Target, a NIL domain-containing protein from Desulfurellales: MISKKIVLRFPKDIADKPLISDICKKYDLTFNIMKANIFPRKEGVLTLEISGEDKAFYKGIDYLKQNGVELTFVEESIKRNEEKCYHCGFCVAVCPTQALTINDRKTMRVDLYKDRCIACGYCVKVCPVKAMNLENEI

Starting nanobody: QVQLVESGGGLVQPGGSLRLSCVDSRSLVSNYPANWYRQAPGKERELVAALYVVGVTDYADSVKGRFTISRDNAKNTVYLQMRDLKPEDTAVYYCNLEDHVRDELTPWGQGTQVTVSS

The two are predicted to dock like this:
């Protein structure tokens, strides 16, 4: 069993296709919606946690990519440049899932928990030294 | 017309190594999952290794740890590196690409023979 958070981008020309339903039926996958911005005949963006048997999971991912879905594994895409970061805490204030948080009040260092991230991008926008990055889809 | 050509097979002693190649004339390797299968005489064709588009690999239990699937997109080639070969690995080896949208595999090629014997 495998479970991963994935940002899916649906170009306009495939936005009407029932691709999420397809992977659930074809590969016995389940999902939870973490974030959605979907409209008919517009580019859609969906952050899902997709779960299933390991082989079936990757077959589902391949199906989505072959249909033209752009996808990014959240854990693999969120990065912090440790040389630039000076732990100012701006990202903590905007992180909706506490993927960025301060645990030790004596040091005030910001910890990054990639498994909590949903790729919202708020931290990238507010970081004054541009230490936070979301890498391109795979 | 997808054309996949397997090569690199041969006769090798037990414990030896071979690297099989699968060349794709239409430059589809980077966009399609790739598979290696083998078929021993009198047996059904079996999946040996799979390479998913995102780079994840999967192997049959009988070859796990000994075989490695990879690809070189610049050369439109999928490889199967075989190490610690055993007599039971003797088979014709085939590659294909998988189209999940159409639920199709590329047509089978002629394959490449691997024979492991002393």
């Amino acid at each position: 069993m495998i479970s991963k958070k994935i940002v899916l981008r649906f170009p306009k020309d495939i936005a009407d296709k029932p691709l999420i339903s397809d992977i659930c039926k074809k590969y016995d996958l389940t999902f939870n919606i973490m974030k959605a911005n979907i409209f008919p005949r517009k580019e859609g963006v969906l952050t899902l946690e997709i779960s299933g048997e390991d082989k079936a999971f990757y077959k589902g991912i391949d199906y989505l990519k072959q249909n033209g879905v752009e996808l990014t594994f959240v854990e693999e895409s969120i990065k912090r440049n440790e040389e630039k970061c000076y732990h100012c805490g701006f990202c903590v204030a905007v992180c909706p899932t506490q993927a960025l948080t301060i645990n030790d009040r004596k040091t005030m260092r910001v910890d990054l928990y990639k498994d909590r991230c949903i790729a919202c991008g708020y931290c990238v926008k507010v970081c004054p030294v541009k230490a936070m990055n979301l890498e391109n889809e795979i | 017309q997808v054309q996949l050509v397997e090569s690199g097979g041969g006769l090798v002693q037990p414990g030896g190594s071979l690297r099989l190649s699968c060349v794709d004339s239409r430059s589809l390797v980077s966009n399609y999952p790739a598979n290696w299968y083998r078929q021993a005489p009198g047996k059904e064709r079996e999946l040996v290794a799979a390479l998913y588009v995102v780079g994840v690999t999967d192997y049959a239990d009988s070859v796990k740890g000994r075989f490695t699937i990879s690809r070189d997109n610049a050369k439109n080639t999928v490889y199967l590196q075989m190490r610690d070969l055993k007599p039971e690995d003797t088979a014709v080896y085939y590659c294909n690409l998988e189209d999940h949208v159409r639920d199709e595999l590329t047509p089978w090629g002629q394959g490449t023979q691997v024979t492991v014997s002393s």

The site is mostly helical. It includes the target's Lys26 and Tyr27, a stretch from Lys55 to Asn67, and the strand residues Leu71 and Phe73. Numbering is sequential along each chain and follows no antibody scheme. Nothing here is measured: the structures and all effects on binding come from a model. Each design is compared with the parent, meaning the best design so far, and every swap is in the nanobody.

The first design is H100W, in CDR3. His100 hydrogen bonds to the target's Tyr27, lies against Lys59, Asp62, Tyr63 and Gln66, and makes a backbone hydrogen bond to Gln66. The design is predicted to bind far worse, and the model cannot place it reliably. Tryptophan's broad, rigid ring may be too much for such a closely surrounded position.

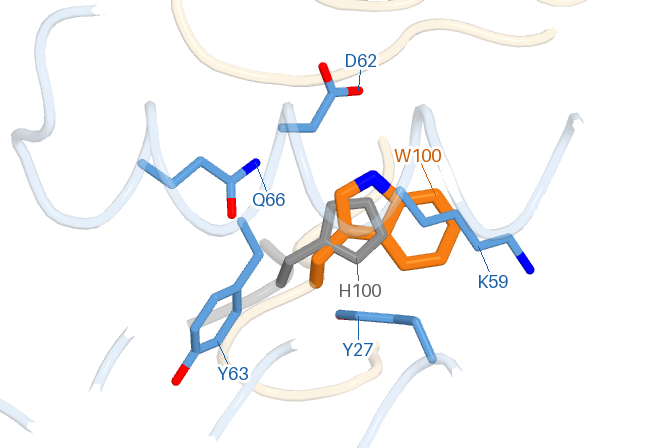
H100W beside the target's Tyr27, Lys59, Asp62, Tyr63 and Gln66, with the old side chain gray, the new one orange and target residues blue. Throughout, dashed lines are the polar contacts of just the one model drawn; the description keeps to bonds found in a majority of the models.

Y32I changes a CDR1 tyrosine that rests against the target's Gln66. This design ranks lower, with no dependable binding geometry. A branched hydrocarbon is plausibly a poor partner for the glutamine's polar amide.

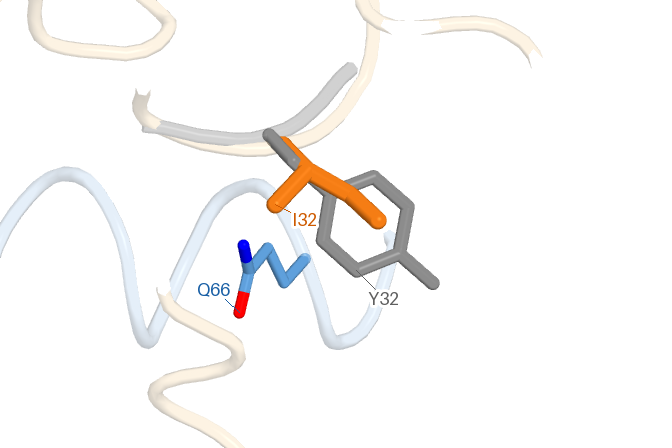
Y32I next to the target's Gln66.

In CDR2, V53A trims a valine that touches the target's Asp62 and Lys65 and hydrogen bonds to Asp62 through its backbone. Predicted binding is about the same, so the parent stays. Alanine keeps the hydrogen bond and the Lys65 contact but no longer packs against Asp62. The nanobody's Val101 gains a backbone hydrogen bond to the target's Gln66, which may offset the loss.

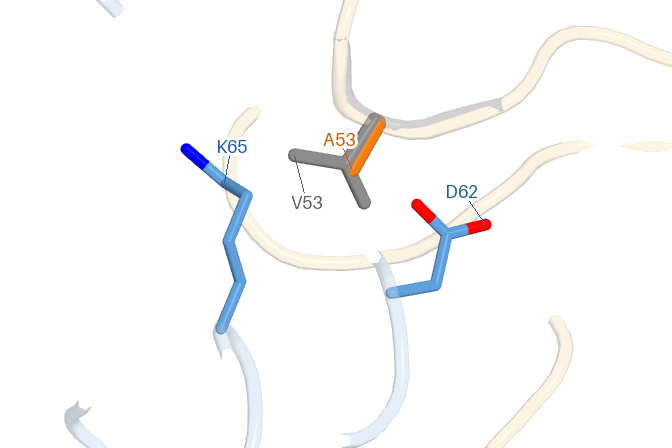
V53A with the target's Asp62 and Lys65.

Next come Y32N, V56A and H100R together. Tyr32 touches the target's Gln66, Val56 touches its Tyr58, and His100 reaches from its Tyr27 to Asp62 and Gln66. The combination is predicted to bind more tightly and becomes the parent.

Asn32 now hydrogen bonds to Gln66, Ala56 still meets Tyr58, and the nanobody's Val54 picks up the target's Ile61. Arg100 gives up the Tyr27 hydrogen bond and forms a salt bridge with Asp62, though it sits near the like charge of Lys59. The new polar pairings could explain the gain, but no single swap can be credited.

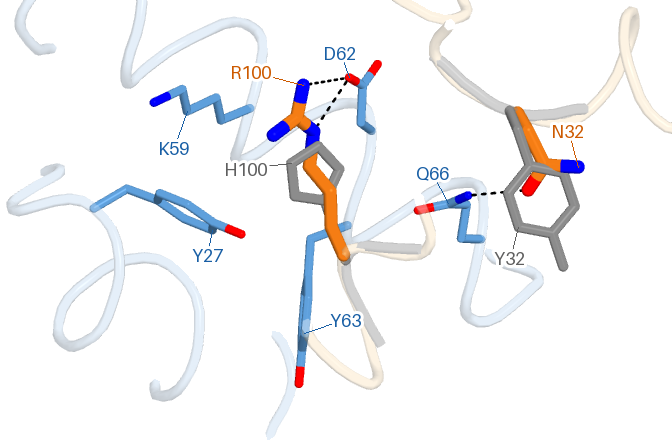
H100R and Y32N among the target's Tyr27, Lys59, Asp62, Tyr63 and Gln66.

R100E reverses the charge of the arginine that pairs with the target's Asp62 and lies close to Lys59. The modelled interface deteriorates. Glu100 forms a salt bridge with Lys59, as does the nanobody's Glu98, and also hydrogen bonds to Tyr27 and, through backbone, to Lys26. However, the Asp62 bridge is gone, along with the bond from the nanobody's Asn32 to Gln66. Those lost interactions seem to be worth more than the new ones.

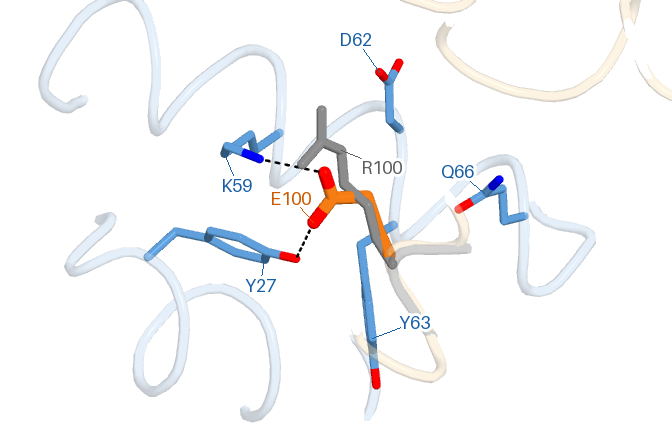
R100E with the target's Tyr27, Lys59, Asp62, Tyr63 and Gln66.

Y52F removes the hydroxyl from a CDR2 ring that lies against the target's Tyr58 and Asp62. The design ranks higher and takes over as the parent. Phe52 keeps both contacts and adds Lys59. The hydroxyl had no evident hydrogen bond to the target, so dropping it probably saves a desolvation cost and lets the ring settle closer.

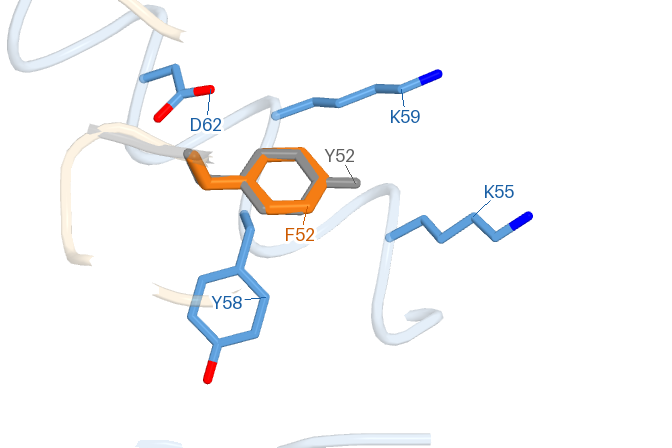
Y52F near the target's Lys55, Tyr58, Lys59 and Asp62.

V53I adds a carbon to the valine that contacts the target's Asp62 and Lys65. By the model, this design is more likely to bind, and the swap is carried forward. Ile53 retains those contacts and the backbone hydrogen bond, and also reaches Gln66. Since alanine is tolerated, bulk appears optional here, but the extra reach probably helps cover the helix.

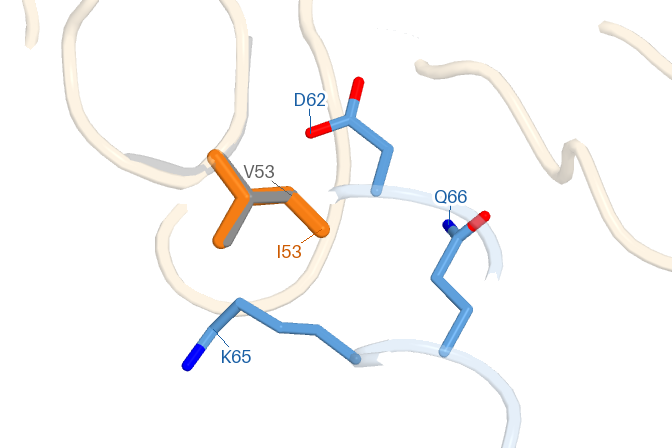
V53I against the target's Asp62, Lys65 and Gln66.

Another design combines N31T, I53K and D103T. Asn31 only grazes the target's Gln66, Ile53 covers Asp62, Lys65 and Gln66, and Asp103 forms a salt bridge with the target's Lys26. It ranks far lower and has no trustworthy docked position. Lys53 would bring positive charge near Lys65, and threonine cannot keep the salt bridge, but their separate effects are unknown.

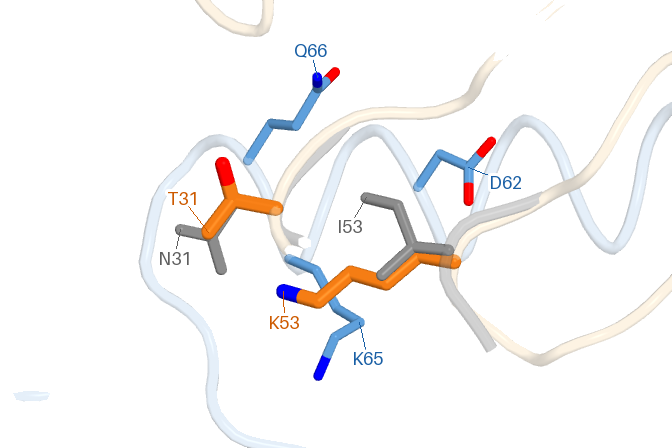
I53K and N31T laid onto the parent's pose, with the target's Asp62, Lys65 and Gln66.

D99I, R100I and V101I put a run of isoleucines into CDR3. Asp99 brushes the target's Gln66, Arg100 pairs with Asp62, and Val101 touches Tyr63 and Gln66. Binding is predicted to be much weaker. The isoleucines at 100 and 101 still pack against the helix and make backbone hydrogen bonds to Gln66, while Ile99 remains peripheral. The Asp62 salt bridge disappears, as does the one from the nanobody's Asp103 to Lys26. Hydrophobic contact apparently cannot replace these charge pairs, although the swaps are confounded.

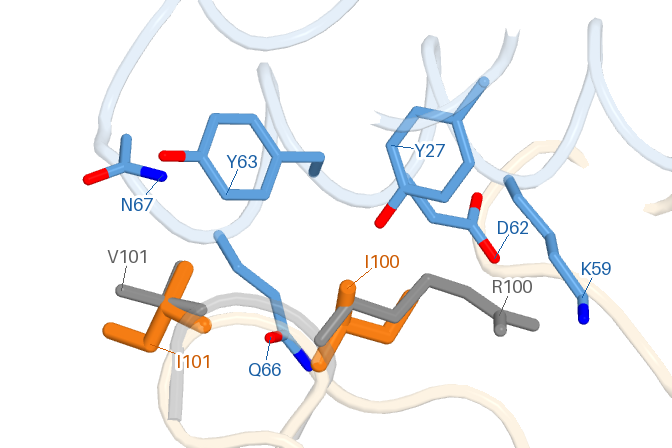
R100I and V101I with the target's Tyr27, Lys59, Asp62, Tyr63, Gln66 and Asn67.

I53P replaces the isoleucine that spans the target's Asp62, Lys65 and Gln66 and bonds to Asp62 through its backbone. The model finds this design much less likely to bind and gives it no reliable placement. Proline lacks a backbone NH and restricts the loop, so it probably disrupts the hydrogen bond that alanine, valine and isoleucine all preserve.

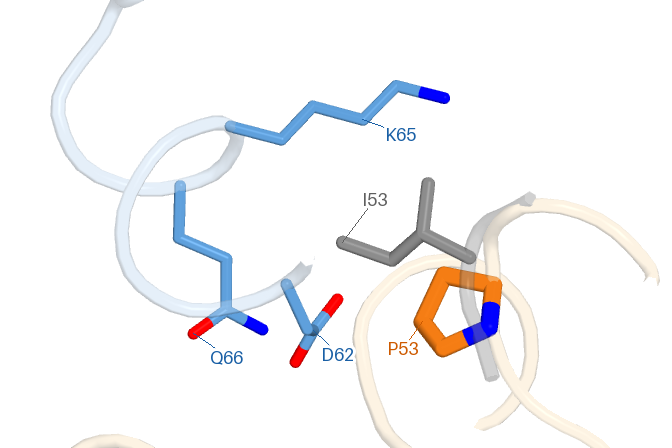
I53P beside the target's Asp62, Lys65 and Gln66.

With P33I, the swap is at a CDR1 proline resting on the target's Asp62. Predicted binding is far worse, and the complex is too uncertain to read contacts from. The compact proline may hold the loop in shape where isoleucine would loosen it or crowd the aspartate.

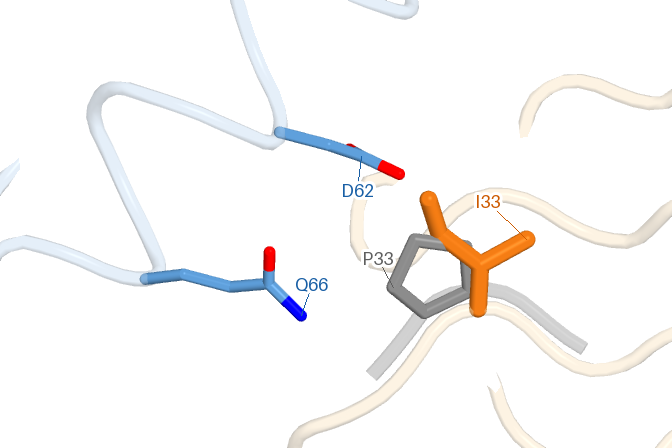
P33I near the target's Asp62 and Gln66.

D103Y exchanges the aspartate paired with the target's Lys26 for an aromatic residue. The design is predicted to bind more weakly. Tyr103 hydrogen bonds to Lys26 and lies along it, and the nanobody's Val54 adds a contact with the target's Lys65. A neutral hydrogen bond seems an inadequate substitute for the salt bridge.

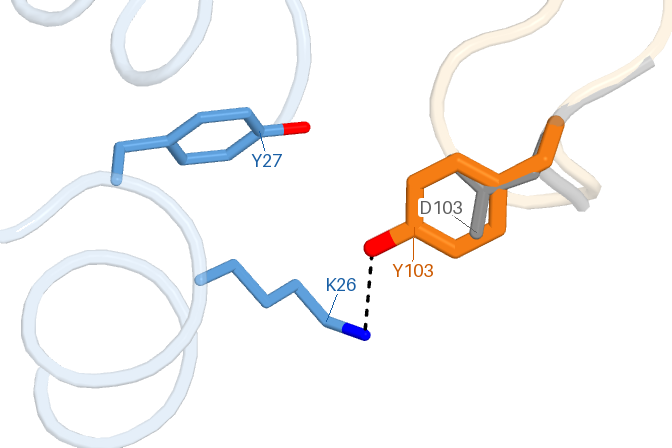
D103Y with the target's Lys26 and Tyr27.

V54E, E98T and V101R arrive as a set. Val54 sits against the target's Tyr58, Ile61 and Phe73, Glu98 makes a backbone hydrogen bond to Gln66, and Val101 contacts Tyr63 and Gln66. The design ranks far below the parent, with no convincing bound arrangement. Burying a carboxylate in Val54's hydrophobic patch is a plausible cause, though the other swaps may contribute.

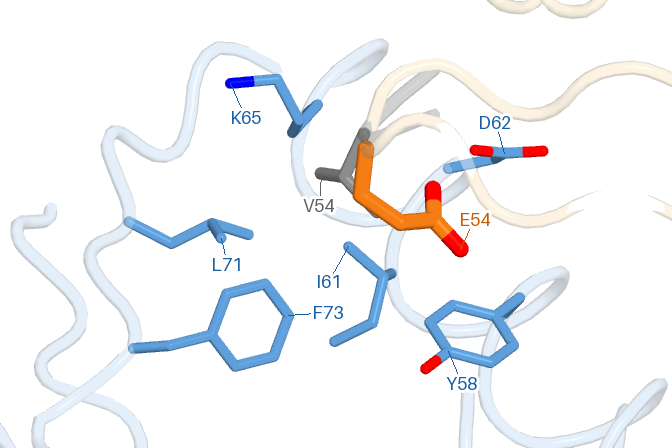
V54E laid onto the parent's pose, among the target's Tyr58, Ile61, Asp62, Lys65, Leu71 and Phe73.

Then come I53R, V54K and D103N. Ile53 lies across the target's Asp62, Lys65 and Gln66, Val54 occupies the hydrophobic patch, and Asp103 pairs with Lys26. The model predicts far weaker binding and cannot settle on a complex. Long cations near Lys65 and the nonpolar patch, together with the loss of the acid facing Lys26, could all play a part.

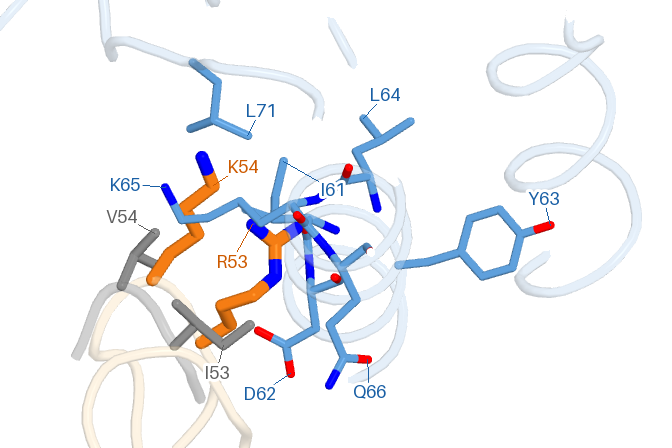
V54K and I53R laid onto the parent's pose, with the target's Ile61, Asp62, Tyr63, Leu64, Lys65, Gln66 and Leu71.

On its own, V101I lengthens the valine touching the target's Tyr63 and Gln66. The ranking is essentially unchanged, and the parent stays. Ile101 keeps both contacts and adds Asn67, to no apparent benefit. This suggests that V101I was not the main problem in the isoleucine run.

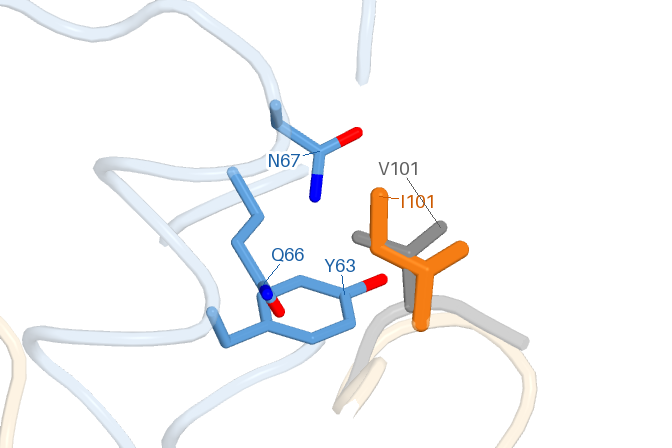
V101I against the target's Tyr63, Gln66 and Asn67.

The best design overall carries Y32N, Y52F, V53I, V56A and H100R. It ranks far higher than the start, and its interface is predicted with confidence.

Final nanobody: QVQLVESGGGLVQPGGSLRLSCVDSRSLVSNNPANWYRQAPGKERELVAALFIVGATDYADSVKGRFTISRDNAKNTVYLQMRDLKPEDTAVYYCNLEDRVRDELTPWGQGTQVTVSS

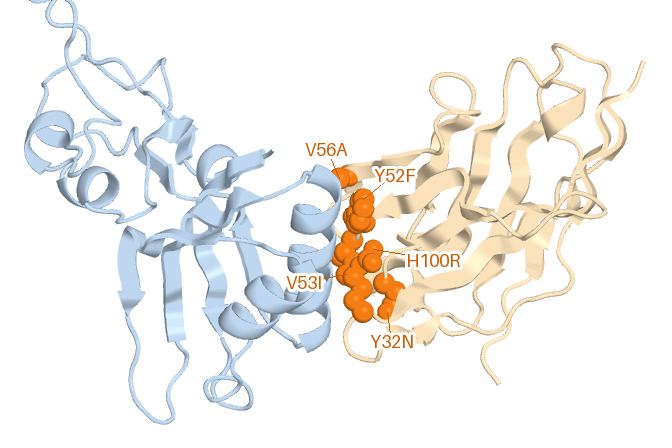
The whole final complex, with the target pale blue, the nanobody pale orange and side chains that differ from the start as orange spheres.

The predictions favor a binder that covers the target's helix from Tyr58 to Gln66, with nonpolar side chains in CDR2 and well-matched charges in CDR3. In CDR2, that means phenylalanine at 52, isoleucine at 53 with its backbone bonded to the target's Asp62, and valine at 54 against the target's Tyr58, Ile61 and Phe73. In CDR3, they favor Arg100 paired with the target's Asp62 and Asp103 paired with its Lys26, while valine or isoleucine serves at 101. The nanobody's Pro33 is worth keeping, and its Asn32 offers a hydrogen bond to the target's Gln66. The salt bridge from its Asp58 to the target's Lys55 is also present, though never varied.

The predictions argue against tryptophan or glutamate at 100, proline at 53, isoleucine at 32 or 33, and tyrosine at 103. Charged residues at 53 and 54 also look risky, although that evidence comes only from combined swaps.